Side-chain edits in a minibinder against a Corynebacterium acyl carrier protein

A lone arginine stands among the acidic and hydrophobic side chains of this largely helical site on the target, an acyl carrier protein from Corynebacterium. The design facing it is a 69-residue minibinder. All structures and all changes in binding described here come from computation, not measurement.

Target sequence: MANDTTGISESAKQKLAAAMGGNAAQTSDAKAPESTEERVVSIVEDATGISREEISPKSSLDEDLSVDSLTLVDIAVRLEEEFNVEIEDEAINKIATVGQLVKLVEMRIS

Starting binder sequence: SFSAREIQDAPAFIRRQRARVIAIKAGGGDSAADKRELRIIRRTNMRLLRIYGPGVEPEAMAVFAALDN

Structure prediction before any mutation:
């Protein structure tokens, strides 16, 4: 594949932008293709030490994952930083499951 | 059995956050990732102090002191 033509360089630029990890935010595929759910689960996994294979949308944060109020606040702050959203104390206090947490984040991203 | 919850009380949690601040700063603390983590710790500490008040105030103040040092 020769890169000495302008047309070929456009295709190569798209592949380079994807590899470079998205300092060009205008390309929709510049970020890793992880879903919001996967990113939320990673934060929950890091905060709890529980493997993601044991975490599902039906998992109760309290009963199944032993997330107490302290860890829940820390998770909320980490989600705010990860997704650049605001999660109020009253909103996070209503969250009982991982699925509810993912839905909260999805609503705030939009 | 629920003894893990007795171990994870607010003062102990916040003392671990203080230790994390000290460790990050001992390593320089200047990278974008370090600054992000310190920002997260500050925000979490502020919310925990707001929620738990006097119950965590000494520990929360120690975290702020470490962050501001």
């Amino acid at each position: 594949m020769a890169n000495d033509t302008t047309g070929i360089s456009e295709s190569a630029k798209q592949k380079l932008a994807a590899a470079m990890g998205g300092n060009a935010a205008q390309t929709s595929d510049a970020k890793a293709p992880e879903s919001t759910e996967e990113r939320v689960v990673s934060i929950v996994e890091d905060a709890t030490g529980i493997s993601r294979e044991e975490i599902s949308p039906k998992s109760s944060l309290d009963e199944d994952l032993s997330v107490d109020s302290l860890t829940l606040v820390d998770i909320a702050v980490r989600l705010e930083e990860e997704f650049n959203v605001e999660i109020e104390d009253e909103a996070i206090n209503k969250i009982a499951t991982v699925g509810q947490l993912v839905k909260l984040v999805e609503m705030r991203i939009s | 059995s629920f003894s893990a919850r007795e171990i994870q009380d607010a003062p102990a949690f916040i003392r671990r956050q203080r230790a994390r601040v000290i460790a990050i700063k001992a390593g320089g603390g200047d990278s974008a990732a370090d600054k992000r983590e310190l920002r997260i710790i500050r925000r979490t500490n502020m919310r925990l102090l707001r929620i738990y008040g006097p119950g965590v105030e000494p520990e929360a103040m120690a975290v702020f002191a470490a962050l501001d040092n």

Helix 2 of the binder supplies most of the starting interface. Its arginines face target Glu80, Glu81, Glu82 and Asp89, and its Glu37 pairs with the lone arginine, target Arg78. Binder helix 1 lies against target Leu70. Each round edits the parent sequence, meaning the best binder design up to that point.

Round 1. Ala10→Trp, in helix 1, is predicted to bind far worse. Tryptophan still rests on target Leu70, but the binder shifts: its Arg36 loses packing against target Glu81 and a salt bridge to Glu82, and its Thr44 loses a hydrogen bond to target Asp74. The indole is probably too large to fit without displacing helix 2.

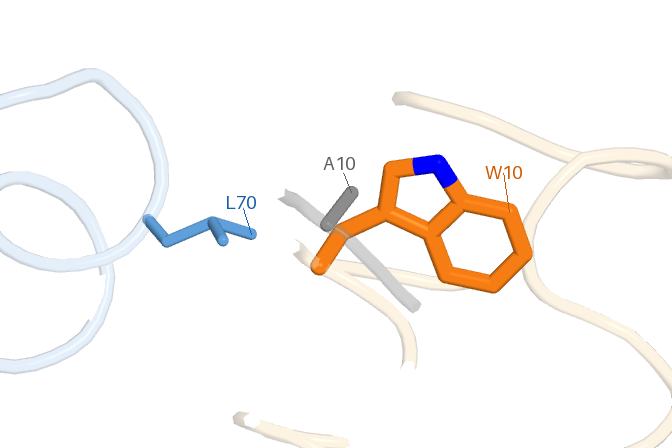
Ala10→Trp beside target Leu70, with the old side chain in gray, the new one in orange and the target in blue. The close-ups each come from a single predicted structure, whose polar contacts are dashed; the text goes by what most predictions agree on, which may be fewer bonds.

Round 2. Asp9→Glu, in helix 1, leaves predicted affinity essentially unchanged. Aspartate only grazes target Leu70, whereas the longer glutamate brings its negative charge near target Asp68. Binder Glu6 also gains contact with Asp68. These changes yield no net benefit, and the edit is not kept.

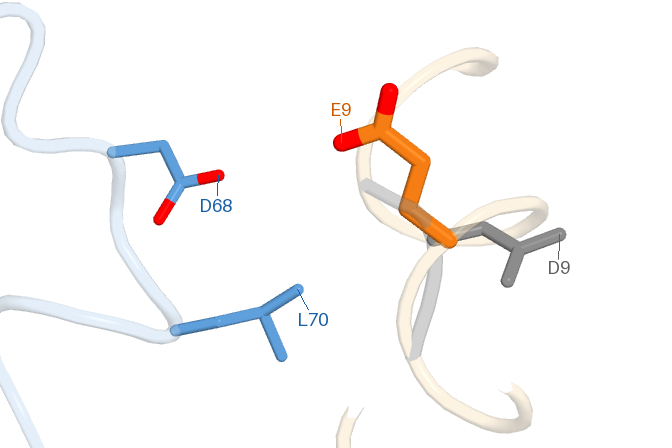
Asp9→Glu with target Asp68 and Leu70, the old binder superimposed on the new pose.

Round 3. Arg36→Gln, Leu48→Lys and Tyr52→Phe, all in helix 2, together rank worse. Gln36 gives up the arginine's contacts with target Glu81 and Glu82, and binder Thr44 loses its hydrogen bond to target Asp74. Lys48, Phe52 and Ile51 add packing against target Leu70, Ser69 and Asp89, respectively. The polar losses may outweigh these gains, although no single edit can be blamed.

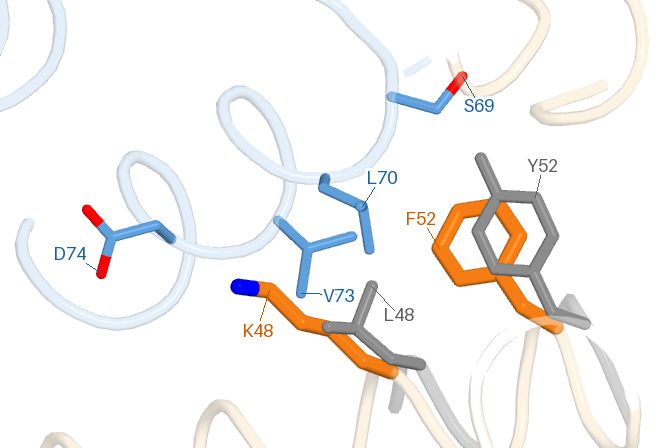
Leu48→Lys and Tyr52→Phe with target Ser69, Leu70, Val73 and Asp74.

Round 4. Thr44→Ile, in the middle of helix 2, is predicted to bind better. Threonine's hydrogen bond to target Asp74 disappears, but isoleucine stays against that residue and also reaches target Val77. Covering this hydrophobic surface is plausibly worth more than a hydrogen bond for which water competes. Ile44 enters the parent sequence.

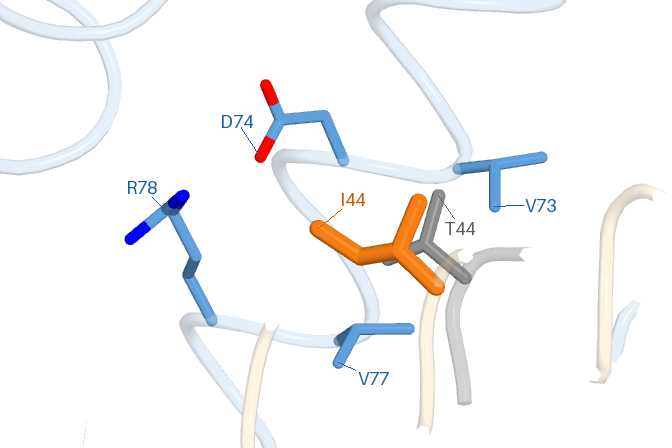
Thr44→Ile with target Val73, Asp74, Val77 and Arg78.

Round 5. Arg20→Tyr in helix 1, with Arg43→Tyr and Arg47→Ala in helix 2, is computed to be strongly unfavorable. The variant cannot be placed reliably on the target, so its contacts are unknown. In the parent sequence, Arg20 lies near the like-charged target Arg78, while Arg43 pairs with target Glu80 and Glu81, and Arg47 with Glu80 and Asp89. Losing salt bridges on helix 2 is a plausible cause.

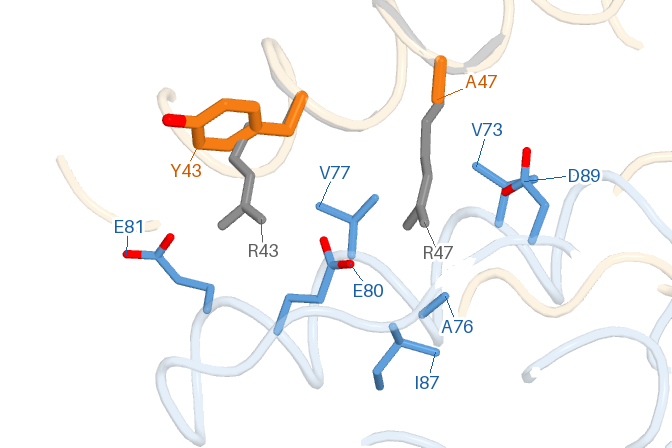
Arg43→Tyr and Arg47→Ala, superimposed on the earlier pose, with target residues including Glu80, Glu81 and Asp89.

Round 6. Predicted affinity is much lower with Asp9→Gly, Phe13→Leu and Arg47→Gln. In helix 1, Gly9 removes a negative charge near target Asp68, and Leu13 maintains contact with target Leu70. The larger contact change is at position 47, where neutral glutamine only skims the surface, without the salt bridges or the hydrogen bond to the backbone of target Ile87. The helix 1 edits may also contribute.

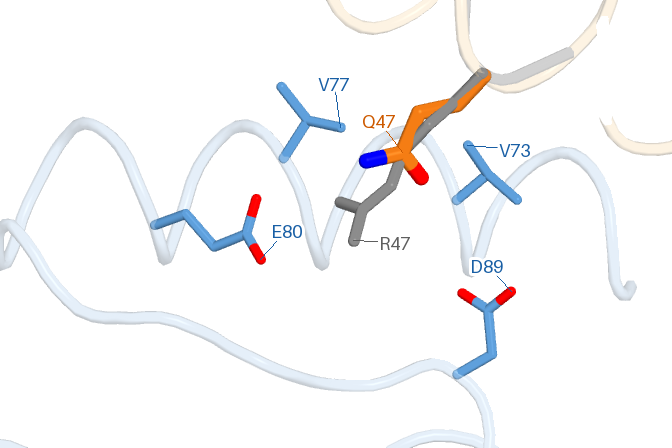
Arg47→Gln with target Val73, Val77, Glu80 and Asp89, the old binder superimposed on the new pose.

Round 7. Glu37→Thr, in helix 2, is expected to hurt greatly. Glutamate forms a salt bridge with target Arg78, whereas the short, neutral threonine makes no lasting target contact. Since the edit stands alone, it suggests that matching this positive charge matters even on a mostly acidic surface.

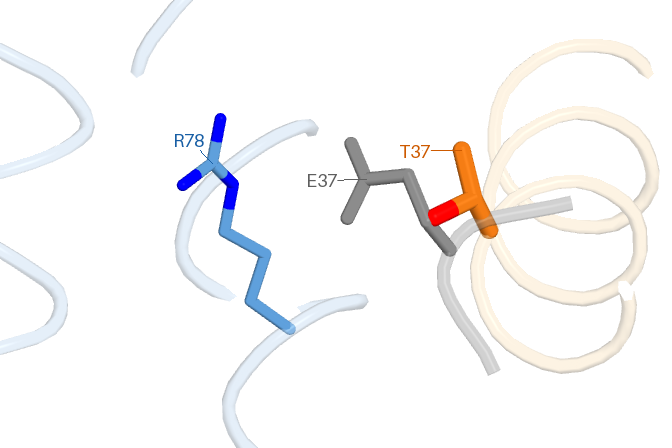
Glu37→Thr with target Arg78.

Round 8. Tyr52→Ser, toward the end of helix 2, ranks about level with the parent sequence. The ring's contact with target Leu70 is lost, and serine supplies no replacement. Binder Phe2 now meets Leu70, which may compensate, or the tyrosine may simply contribute little. Tyr52 stays.

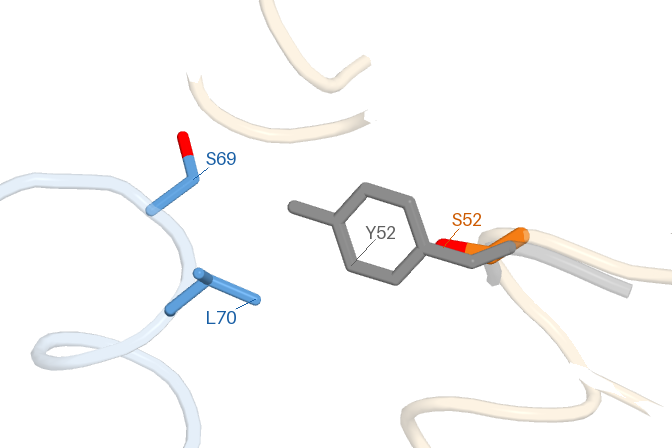
Tyr52→Ser with target Ser69 and Leu70.

Round 9. Arg47→Tyr, on its own, is predicted to bind far worse. Tyrosine preserves packing against target Val73 and hydrogen-bonds to Asp89, but the salt bridges to Glu80 and Asp89 and the bond to the Ile87 backbone are gone. Bulk and a hydroxyl appear to be poor substitutes for a charged guanidinium group, which can engage several acceptors at once.

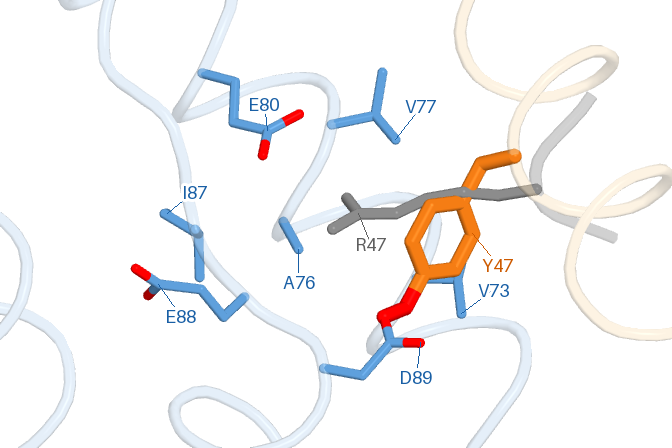
Arg47→Tyr with target residues including Val73, Glu80, Ile87 and Asp89.

Round 10. The combination of Phe13→Ala, Arg39→Thr and Arg47→Ser ranks far worse. Ala13 still touches target Leu70, but Thr39 loses the salt bridge to target Glu81, and Ser47 merely brushes target Val73. The binder moves, taking Tyr52 off Leu70 and bringing Phe2 and Arg16 to target Asn93 and Asp68, respectively. These new contacts apparently cannot offset the losses.

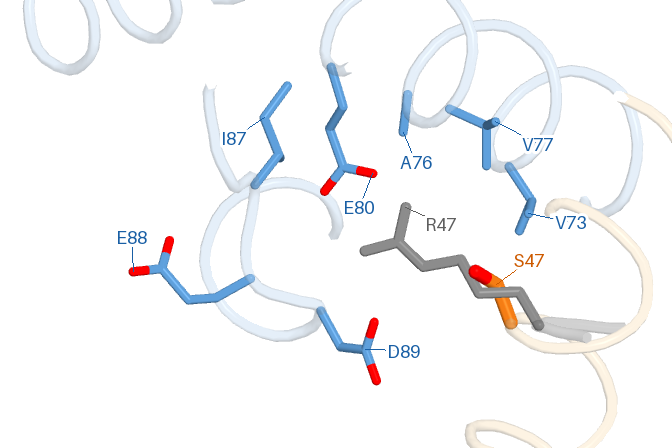
Arg47→Ser with target residues including Val73, Glu80, Ile87 and Asp89.

Round 11. Phe13→Met, in helix 1, is computed to be highly unfavorable. Both side chains lie against target Leu70, so the contacts alone do not explain the result. One possibility is that a rigid aromatic ring fits the leucine, or supports the binder's own helices, better than flexible methionine does.

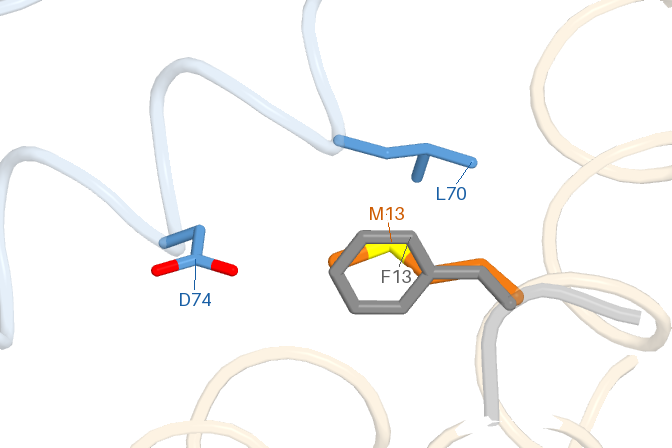
Phe13→Met with target Leu70 and Asp74.

Round 12. With Ala10→Leu, Ile44→Ser and Tyr52→His, predicted affinity is far lower. Positions 10 and 52 both lose their hold on target Leu70. In a shifted pose, Ser44 hydrogen-bonds to target Ser69 and touches Leu70 and Val73, away from the Asp74 and Val77 surface that isoleucine covers. Weaker hydrophobic anchoring may let the binder slide, but the edits' effects cannot be separated.

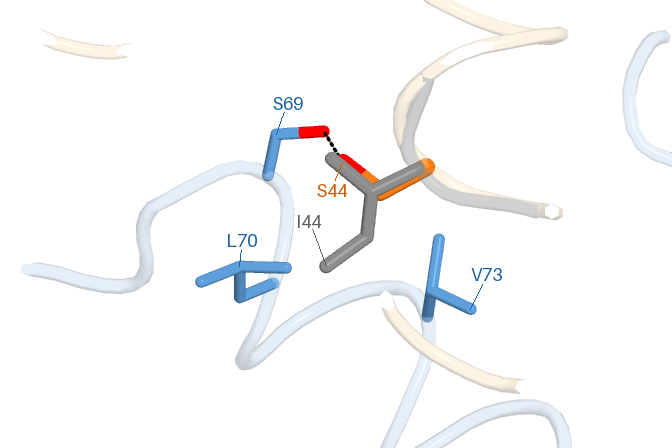
Ile44→Ser with target Ser69, Leu70 and Val73, the old binder superimposed on the new pose.

Round 13. Ile24→Met in helix 1, with Ala33→Asp and Arg36→Lys in helix 2, is expected to hurt. Positions 24 and 33 have no persistent target contact before or after. Lys36 remains against target Glu81 but lacks the arginine's salt bridge to Glu82, perhaps because its reach is shorter. That is the visible loss, although indirect effects of the other edits remain possible.

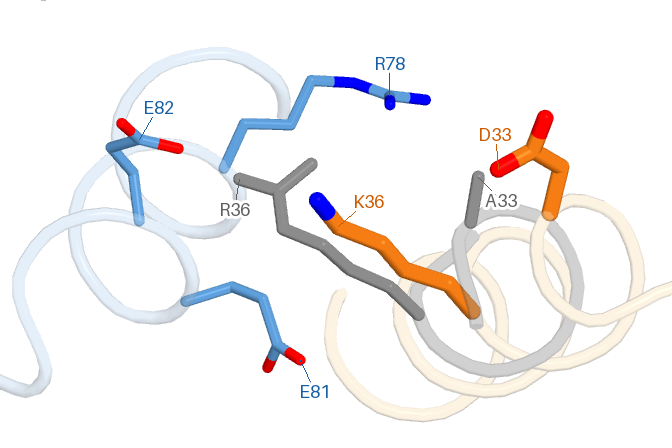
Arg36→Lys and Ala33→Asp with target Arg78, Glu81 and Glu82.

Round 14. A variant carrying Asp9→Met, Ile44→Val and Arg47→Asn is predicted to bind much worse. Met9 removes the like charge near target Asp68 but hardly reaches Leu70. The smaller Val44 keeps target Val77 and loses Asp74, while Asn47 retains none of the arginine's polar contacts. Given round 9, position 47 is the likeliest source of the penalty.

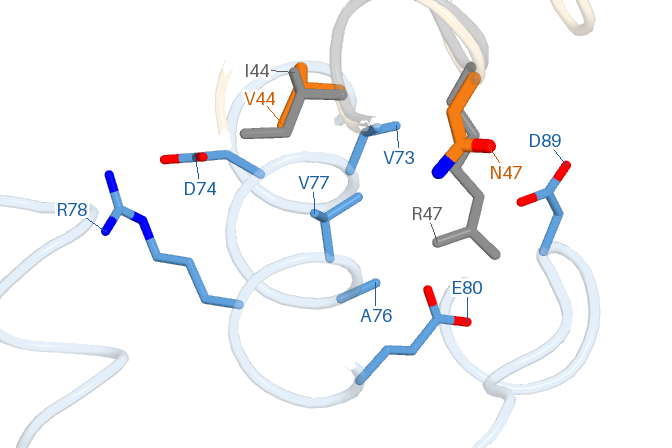
Arg47→Asn and Ile44→Val with target residues including Val73, Asp74, Val77, Glu80 and Asp89.

Round 15. Pro11→Lys, Ala33→Asp and Ala65→Glu, in helices 1, 2 and 3 respectively, are together computed to be favorable. None of these positions contacts the target steadily before or after, so direct contacts offer no explanation. Replacing proline may stabilize helix 1, and the new charges may suit the binder's surface, but no edit is tested alone. All three join Ile44 in the parent sequence.

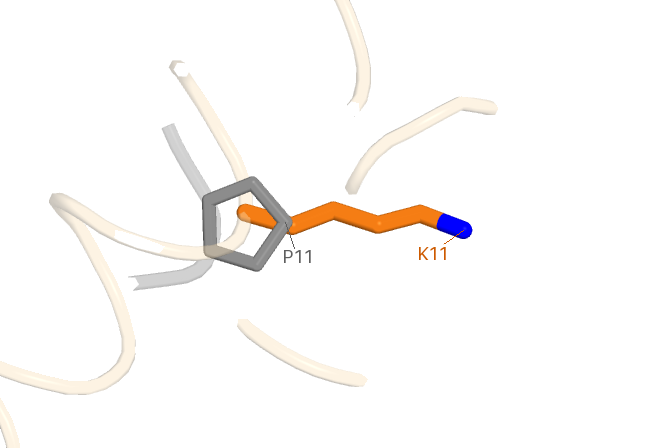
Pro11→Lys, with no target residue close enough to be drawn.

Round 16. Arg43→Leu, in helix 2, makes little difference to predicted affinity. Salt bridges to target Glu80 and Glu81 give way to packing against Val77 and Glu81. Nonpolar contact seems to make up for the lost charge pairing here. The parent sequence retains Arg43.

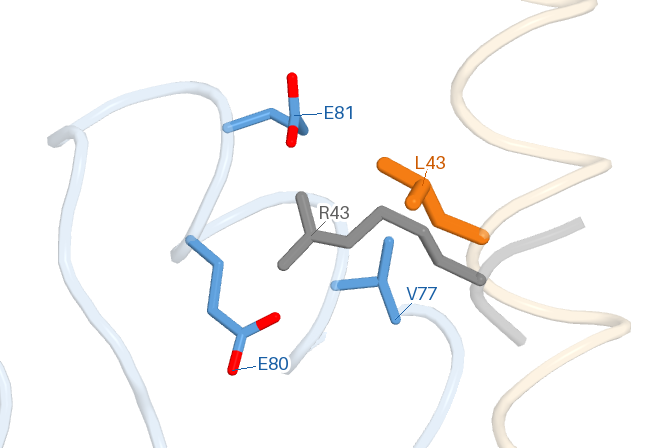
Arg43→Leu with target Val77, Glu80 and Glu81.

Round 17. Ile40→Tyr, Ile51→Val and Tyr52→Lys, all in helix 2, rank far worse. Position 40 leaves target Arg78 and Glu81 for Val77 and a hydrogen bond to Asp74. Position 51 moves from target Asp89 to Val73, and position 52 from Leu70 to Ser69. The displaced binder gains some packing elsewhere, but its Arg36 and Glu37 lose their salt bridges to target Glu82 and Arg78. The bulky Tyr40 may drive the shift, though it is not isolated here.

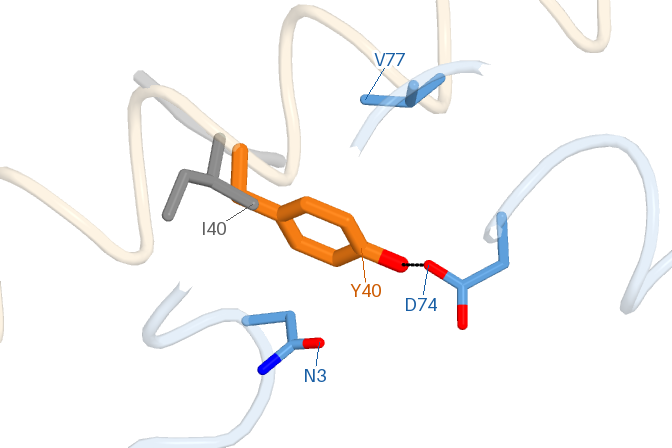
Ile40→Tyr with target Asn3, Asp74 and Val77, the old binder superimposed on the new pose.

Round 18. Arg20→Asp, in helix 1, is computed to be roughly neutral. The edit removes a positive charge near target Arg78, but the short aspartate forms no stable contact in its place. Any repulsion from Arg20 is therefore probably mild, and the parent sequence is unchanged.

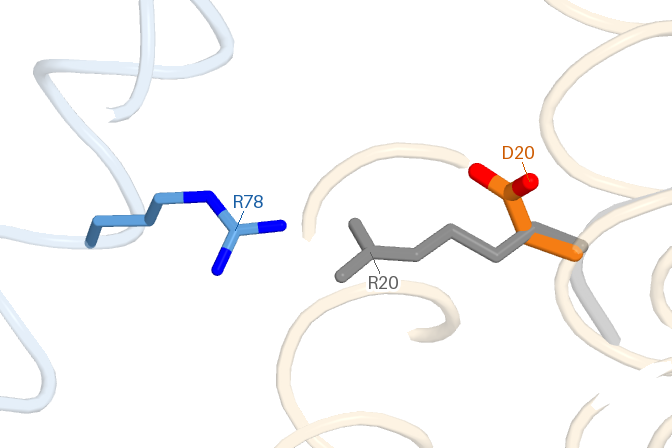
Arg20→Asp with target Arg78.

Round 19. Predicted affinity is lower with Ala10→Val and Ile22→Glu in helix 1 and Arg36→Lys in helix 2. Position 10 still only grazes target Leu70, position 22 stays out of contact, and lysine this time preserves both the packing against target Glu81 and the salt bridge to Glu82. Binder Leu48 replaces Tyr52 against Leu70. These modest contact changes do not clearly account for the outcome.

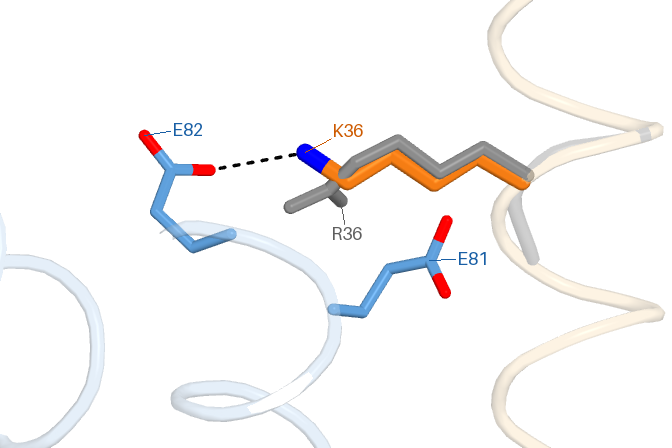
Arg36→Lys with target Glu81 and Glu82, the old binder superimposed on the new pose.

The best design overall is that of round 15, carrying Pro11→Lys, Ala33→Asp, Thr44→Ile and Ala65→Glu. It ranks far better than the starting design, and its interface is predicted with confidence.

Final binder sequence: SFSAREIQDAKAFIRRQRARVIAIKAGGGDSADDKRELRIIRRINMRLLRIYGPGVEPEAMAVFEALDN

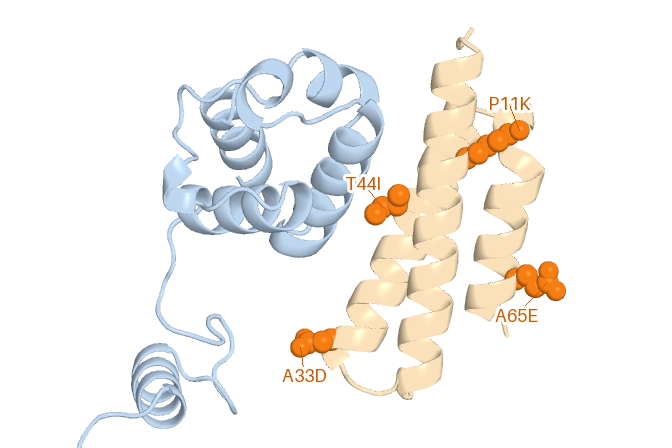
The final complex, with the target in pale blue, the binder in pale orange and the side chains that differ from the start as orange spheres.

The predictions favor a helix that matches the target's charges on either side of a hydrophobic center. The clearest charge preferences are arginine at binder position 47, engaging target Glu80, Asp89 and the Ile87 backbone, and glutamate at position 37, opposite target Arg78. Between them, isoleucine is preferred to threonine at position 44, over target Asp74 and Val77. On helix 1, phenylalanine is strongly preferred to methionine at position 13, against target Leu70. Binder Arg36, Arg39 and Ile40 also look worth keeping around target Glu81, although the evidence comes only from combined edits.

Binder positions 9, 20, 43 and 52 each tolerate the single edit tried, and positions outside the interface can improve predicted binding as a group. The predictions argue against neutral side chains at positions 37 and 47, a very bulky residue at position 10, and combinations that move helix 2 away from its charged partners on the target.